Nanobody design against a Parcubacteria R3H domain-containing protein

The target is an R3H domain-containing protein from the unclassified Parcubacteria group: MEIMGLKNYLEELLAKIGFQNFEIETQEIPTEKFVKFMIKTDSQDESSGLLIGKGGENLWAFETVLKTILQKMKNDSEWRVSLDVNNYRTIYEEKLREFARKAAYQVALTKKPMELPPMSPKDRRVIHLEISLRSDVMTESIGEGKERHIIIKPQEEE

The starting nanobody, numbered sequentially rather than by an antibody scheme, is: QVQLVESGGGLVQPGGSLRLSCAASGFKSRIDLMGWYRQAPGKQRELVARFVDDGTITYADSVKGRFTISGDNAKNTVYLQMNSLKPEDTAVYYCNAVTYSSADGSTPKSYWGQGTQVTVSS

Predicted starting complex, target first:
Amino acid sequence: MEIMGLKNYLEELLAKIGFQNFEIETQEIPTEKFVKFMIKTDSQDESSGLLIGKGGENLWAFETVLKTILQKMKNDSEWRVSLDVNNYRTIYEEKLREFARKAAYQVALTKKPMELPPMSPKDRRVIHLEISLRSDVMTESIGEGKERHIIIKPQEEE
Amino acid sequence: QVQLVESGGGLVQPGGSLRLSCAASGFKSRIDLMGWYRQAPGKQRELVARFVDDGTITYADSVKGRFTISGDNAKNTVYLQMNSLKPEDTAVYYCNAVTYSSADGSTPKSYWGQGTQVTVSS
């Protein structure tokens, strides 16, 4: 299957750039259009920092490459790939969700809008989806480019 | 027209199992999140389980290990397998879907089904 071929490609790539002690766990969601790769290395190994890069930029670049390859293999632009190293992305996103929940709670309590710091589209999506779980507040992205950020507002209806 | 249709609710004895289904239809854009909420009489609606299209799954602490959410993206369907049911699981269970267009990127949109009753009677 193309998924196993993509895993082998990732293994070869990691080996060629100098990583020796790693495992790759693969998770397919019941739909065949999403796959997650988790690279497991020694958590104190500085090599994982090289995979992640500044602010996760290397990790996202690798993910984009894998996604492009998989979409071409499948001839289907709906396929998605998630790449993570030692739960770095998972932990980062859970902290974002916790931040979002606290901000939403504050807006619900005070009934006053709150503007969040500028964030990437990816981070804003995590927050938007987390806050969409509740009905007492709503979210909106405002601003452009690097200034684009979320405003959380009370939901005025009932 | 957008529709979310729940099925599979009913009456069951403590320790029993039920499987809920929610079928989504009429969506013009991709569904970013599907999930299950429940509301017992006199209580606020609470998250049970959710599934985001990036593979993220979240469960309420009260159902971890007993409930399993799964999906079929080709059919825009989400399932909730409920095992080891307890009287406190008695509630109306609602299907939820959320869409969020990255092109527009402004505001997510939330859709709800009419709910299906689950009753766990001792």

All structures and binding effects here are computed predictions, not measurements.

The predicted effect of Tyr100→Arg + Gly105→Pro + Ser110→Gly, judged against the starting design, is a large reduction in binding. In the binder's CDR3, Tyr100 rests against target Arg125 and His128, Gly105's backbone hydrogen-bonds to target Ser141, and Ser110 grazes target Ser132. The candidate has no reliable pose, perhaps reflecting charge repulsion at 100 or a stiffened loop at 105.

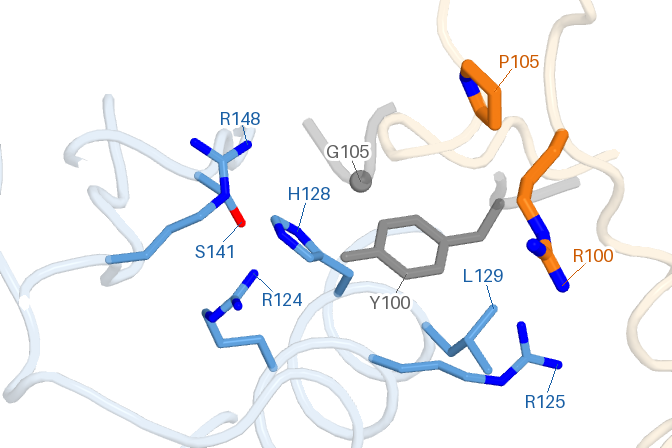
Tyr100→Arg and Gly105→Pro near target Arg125, His128 and Ser141, with old side chains gray, new ones orange and target residues blue. Only one of the repeated predictions is pictured each time, with dashes for its possible hydrogen bonds; the text follows the consensus of the predictions, so the two can differ.

The Leu33→Arg candidate looks like a much worse binder than the starting design in the prediction. This CDR1 leucine only brushes target Leu129 and Leu133, yet with arginine the complex cannot be modelled confidently. A long, charged side chain probably fits poorly beside those leucines.

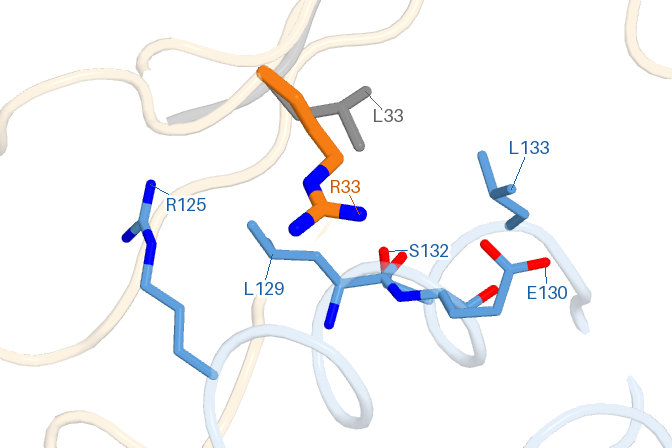
Leu33→Arg, overlaid on the earlier pose, near target Leu129 and Leu133.

For Asp53→Tyr + Ser106→His + Pro108→Asp, the expected effect on affinity is strongly detrimental. Originally, CDR2's Asp53 forms a salt bridge with target Arg125, while in CDR3 Ser106 pairs backbones with target Ser141 and Pro108 leans on target His128. No dependable pose emerges, and the replacements' effects cannot be separated.

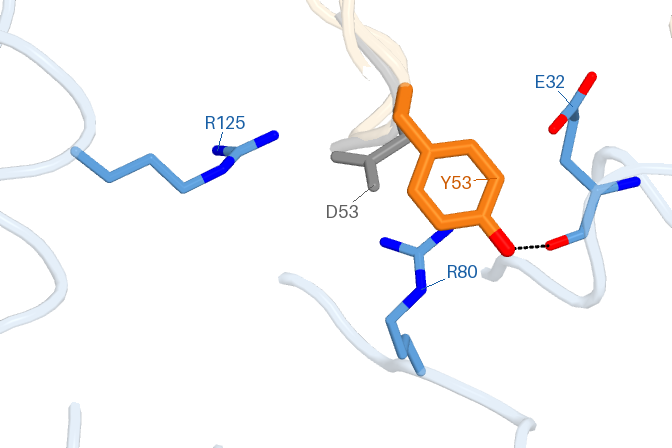
Asp53→Tyr with target Glu32, Arg80 and Arg125.

For Asp32→Trp + Arg50→Asp + Asp54→Val, the computed verdict is very unfavorable, with no trustworthy pose. Binder Asp32 and Arg50 give up the charges that pair them with target Arg125 and Glu130, respectively. That may outweigh any relief from removing binder Asp54's charge near target Glu93.

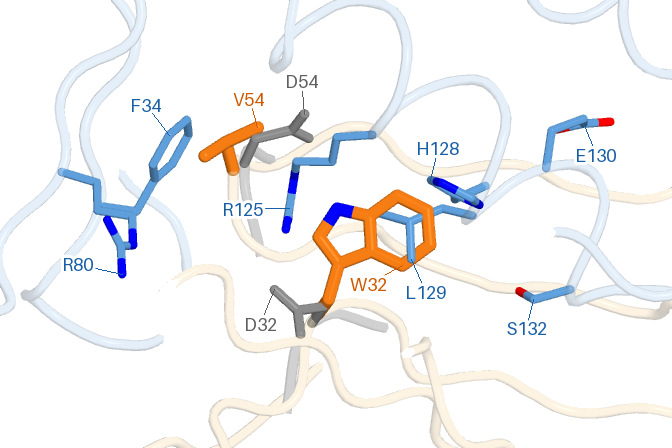
Asp32→Trp and Asp54→Val, overlaid on the earlier pose, with target Phe34, Arg125 and Leu129.

Were the binder to take on Asp54→Asn + Gly105→Pro + Ser110→Thr, the predicted result would be a large loss of binding. The changes at 54 and 110 are mild, yet the pose is again uncertain. Proline at 105 is a recurring suspect, since it lacks glycine's flexibility and backbone NH.

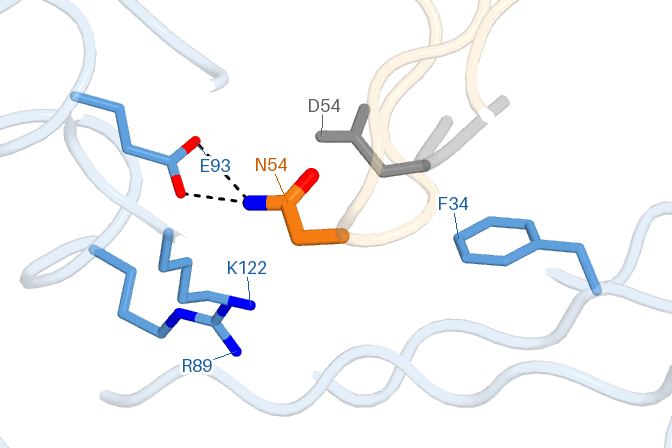
Asp54→Asn with target Phe34 and Glu93.

The predicted effect of Val98→Met + Tyr100→Leu + Ser106→Asp is an improvement, making this candidate the best design so far. In CDR3, Met98 keeps valine's contact with target Ser132, and Leu100 adds target Leu129 to tyrosine's partners. Asp106 gains a salt bridge with target Arg124 and makes backbone hydrogen bonds to target His128 and Ser141.

Elsewhere, binder Arg50 trades its salt bridge with target Glu130 for hydrogen bonds to target Ser132 and the Leu129 backbone, and binder Asp53 pairs with target Arg80. Better nonpolar contact and charge matching may both contribute.

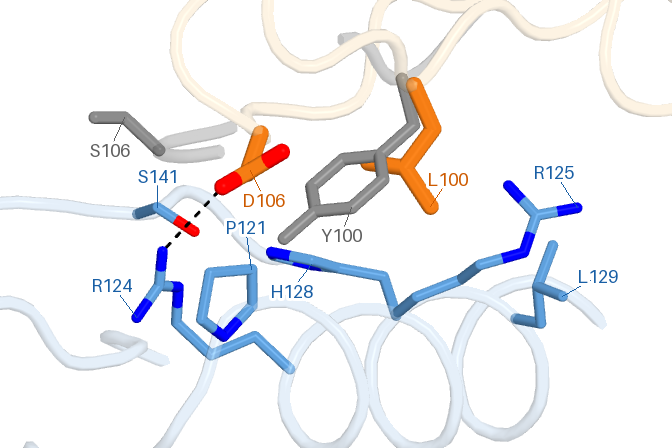
Ser106→Asp and Tyr100→Leu, with the old binder overlaid, near target Arg124, His128 and Leu129.

The Asp32→Tyr + Arg50→Trp + Asp106→Glu candidate is modelled as a much worse binder than the best design so far, without a credible pose. Glutamate keeps the charge at 106, but the aromatic rings cannot reproduce binder Asp32's salt bridge with target Arg125 and may disrupt binder Arg50's hydrogen bonds.

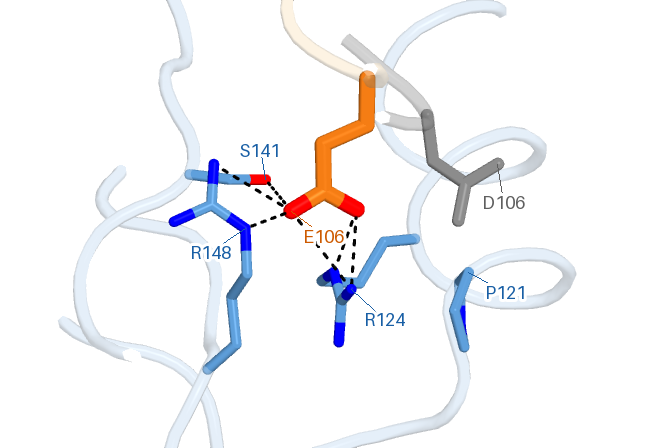
Asp106→Glu with target Arg124, Ser141 and Arg148.

For Leu33→Ala, the expected effect on affinity is beneficial, and the replacement is carried forward. Leucine skims target Leu129 and Ser132, and alanine skims only Leu129. Binder Leu47 gains contact with target Leu133, while binder Asp106 loses a backbone hydrogen bond to target Ser141. Given the arginine result, a small side chain may let the surfaces settle together.

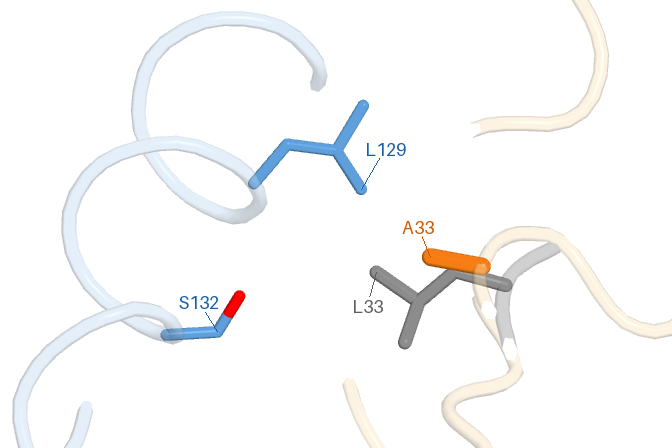
Leu33→Ala with target Leu129 and Ser132.

For Arg50→Pro, the computed verdict is very unfavorable, and the binder cannot be placed reliably. This CDR2 arginine hydrogen-bonds to target Ser132 and the Leu129 backbone and lies along target Leu133. Proline lacks its reach and hydrogen-bond donors, and may also distort the binder's backbone.

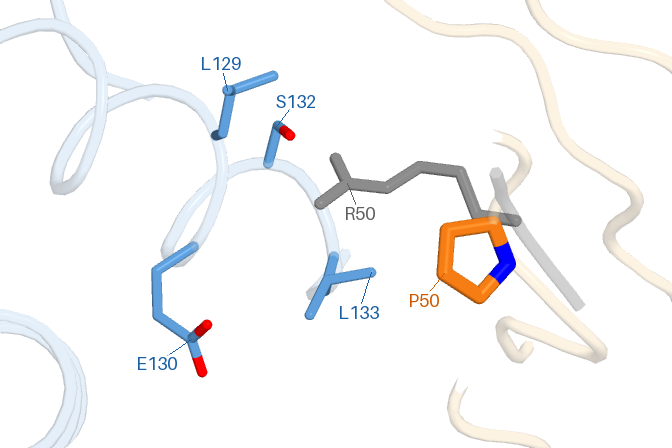
Arg50→Pro, overlaid on the earlier pose, near target Leu129, Ser132 and Leu133.

With Val52→Thr + Asp104→Trp + Asp106→Tyr, the predicted result is a large loss of binding. Position 52 stays marginal, but binder Asp104's backbone hydrogen bond to target Arg148 disappears, and tryptophan finds no stable partner. Tyr106 makes only glancing contacts where aspartate formed salt bridges with target Arg124 and Arg148. The rings may be too bulky for this part of CDR3.

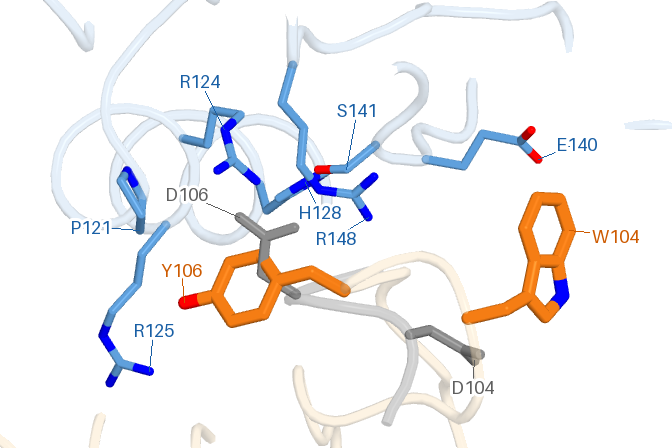
Asp106→Tyr and Asp104→Trp with target Arg124, Ser141 and Arg148.

The predicted effect of Asp32→Asn + Asp106→Val + Thr107→Asn is an improvement, and this becomes the best design so far. Binder Asn32 gives up the salt bridge with target Arg125. Val106 also loses its position's salt bridges, but nestles against target Pro121 and Arg125, with backbone hydrogen bonds to target Arg124 and Ser141. Asn107 keeps threonine's bond to the Ser141 backbone but not its contact with target Glu140.

Binder Arg30 and Arg45 also gain hydrogen bonds, to target Glu32 and Ser135 respectively. A close fit apparently can make up for lost charge pairs, though no single replacement can be credited.

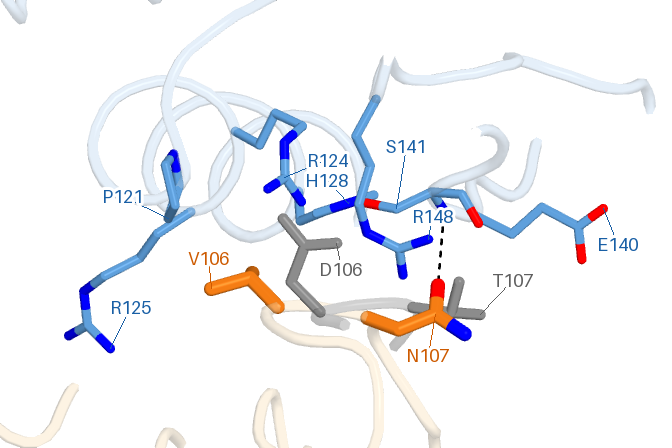
Asp106→Val and Thr107→Asn with target Pro121, Arg125 and Ser141.

The Arg30→Pro candidate looks like a worse binder than the best design so far in the prediction. This CDR1 arginine hydrogen-bonds to the backbones of target Glu32 and Glu78 and rests on target Arg80, whereas proline makes no lasting contact. Those interactions seem to outweigh the repulsion between the arginines.

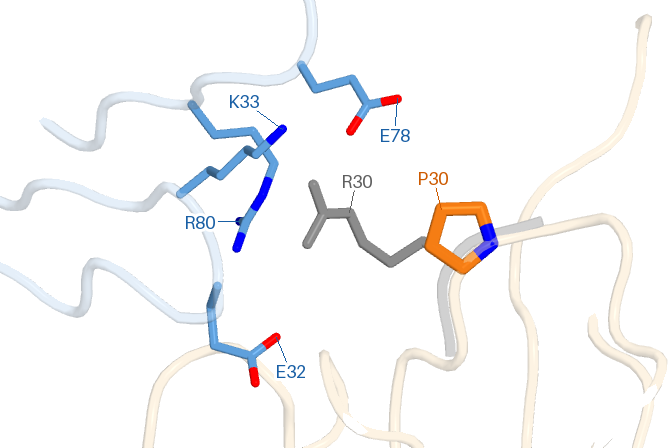
Arg30→Pro with target Glu32, Glu78 and Arg80.

For Asp53→Tyr alone, the expected effect on affinity is detrimental. Aspartate forms salt bridges with target Arg80 and Arg125, while tyrosine merely lies against Arg80. Binder Tyr37 also loses target Leu133, and new CDR3 hydrogen bonds evidently do not compensate. Negative charge appears to suit this spot between arginines, even with target Glu32 nearby.

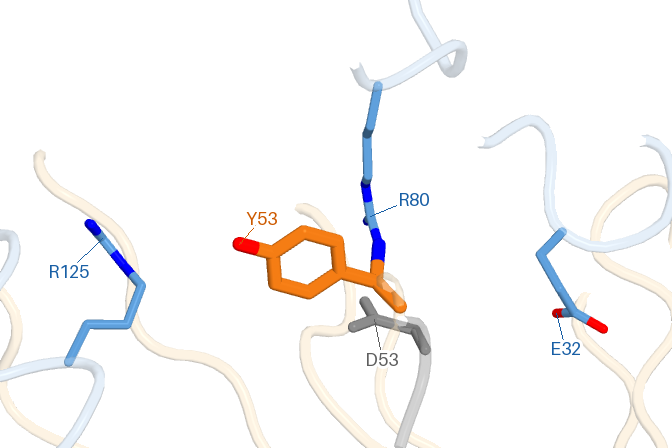
Asp53→Tyr with target Glu32, Arg80 and Arg125.

For Arg30→Tyr + Phe51→Tyr + Val106→Met, the computed verdict is unfavorable. Both tyrosines hydrogen-bond to target Glu32, but binder position 30 loses target Glu78 and Arg80. Met106 keeps valine's contact with target Pro121 but not Arg125, and binder Tyr37 loses target Leu133. The new bonds seem not to repay these losses.

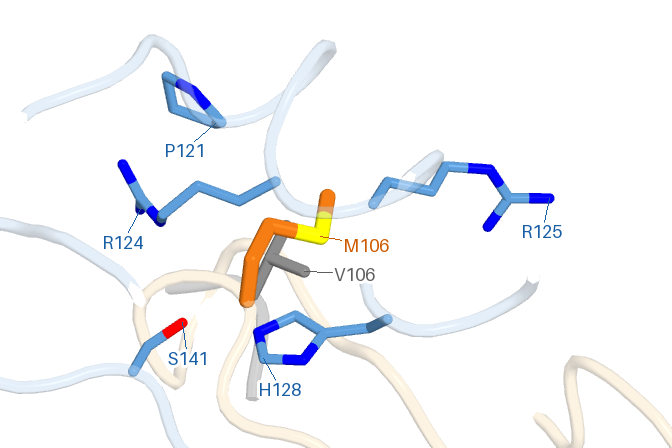
Val106→Met with target Pro121, Arg125 and His128.

Were the binder to take on Asp104→Glu, the predicted result would be essentially no change in binding, so aspartate stays. Glutamate keeps the backbone hydrogen bond to target Arg148 but loses the salt bridge and side-chain contact, suggesting that these add little.

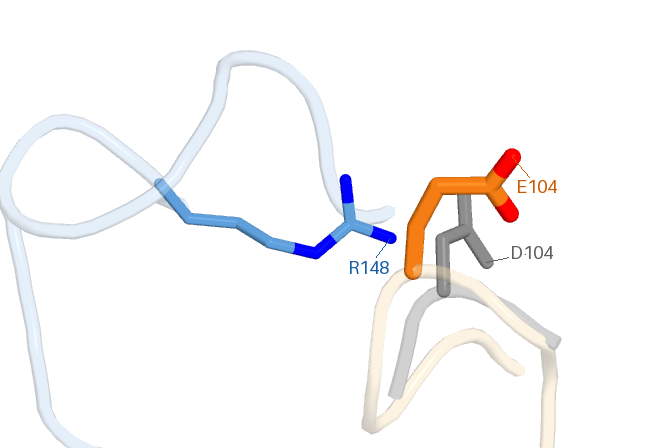
Asp104→Glu with target Arg148.

The predicted effect of Asn32→His + Phe51→Arg + Pro108→Thr is a large reduction in binding. Binder position 32 remains peripheral, and Arg51 turns phenylalanine's contact with target Glu32 into a salt bridge. Thr108 keeps target His128 but loses Glu140, and binder Val106 loses target Arg125. These shifts do not explain so large a drop, though proline may help shape CDR3.

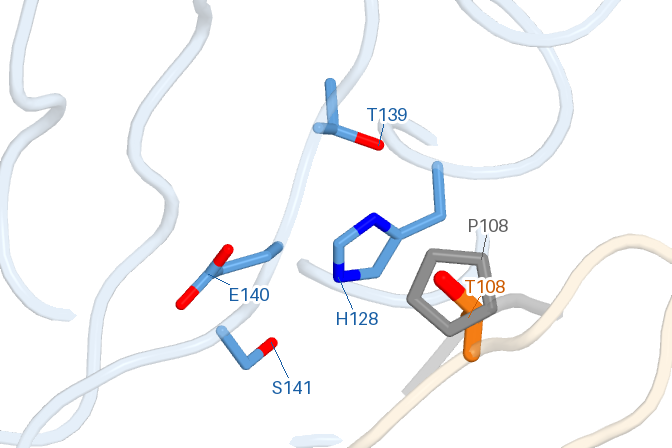
Pro108→Thr with target His128 and Glu140.

The Phe51→Lys + Asp53→Lys + Met98→Gly candidate is modelled as a much worse binder than the best design so far, with no convincing pose. Lys51 replaces the ring against target Glu32, and Lys53 reverses the charge facing target Arg80 and Arg125. Gly98 removes the side chain covering target His128, Leu129 and Ser132. Repulsion and lost packing plausibly combine.

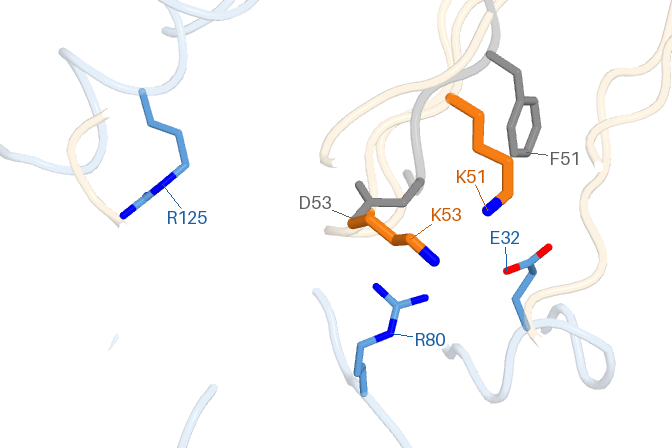
Asp53→Lys and Phe51→Lys with target Glu32, Arg80 and Arg125.

The best design overall carries Asp32→Asn + Leu33→Ala + Val98→Met + Tyr100→Leu + Ser106→Val + Thr107→Asn. It has a confidently modelled interface and is predicted to bind far better than the starting design.

Its sequence is: QVQLVESGGGLVQPGGSLRLSCAASGFKSRINAMGWYRQAPGKQRELVARFVDDGTITYADSVKGRFTISGDNAKNTVYLQMNSLKPEDTAVYYCNAMTLSSADGVNPKSYWGQGTQVTVSS

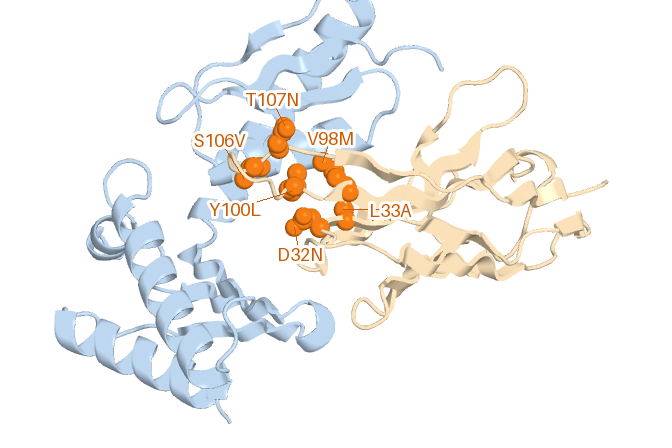
The final complex, with the target pale blue, the binder pale orange and side chains that differ from the start as orange spheres.

Against this target, the predictions favor nonpolar cover for the helical face from Arg125 to Leu133, supplied by binder Met98, Leu100, Tyr37 and Leu47, with a small residue at binder position 33. They favor arginines at binder positions 30 and 50 for their long-reaching hydrogen bonds, and aspartate at 53 between target Arg80 and Arg125. In CDR3, they favor hydrogen bonds to target Ser141 and Arg148, a compact residue such as valine at 106, and either acidic residue at 104.

The clearest binder replacements to avoid are arginine at 33, proline at 30 or 50, and tyrosine at 53. Proline at 105, large side chains at 104 or 106, positive charge at 51 or 53, and loss of Pro108 also accompany weaker predicted binding, but only in combination with other replacements.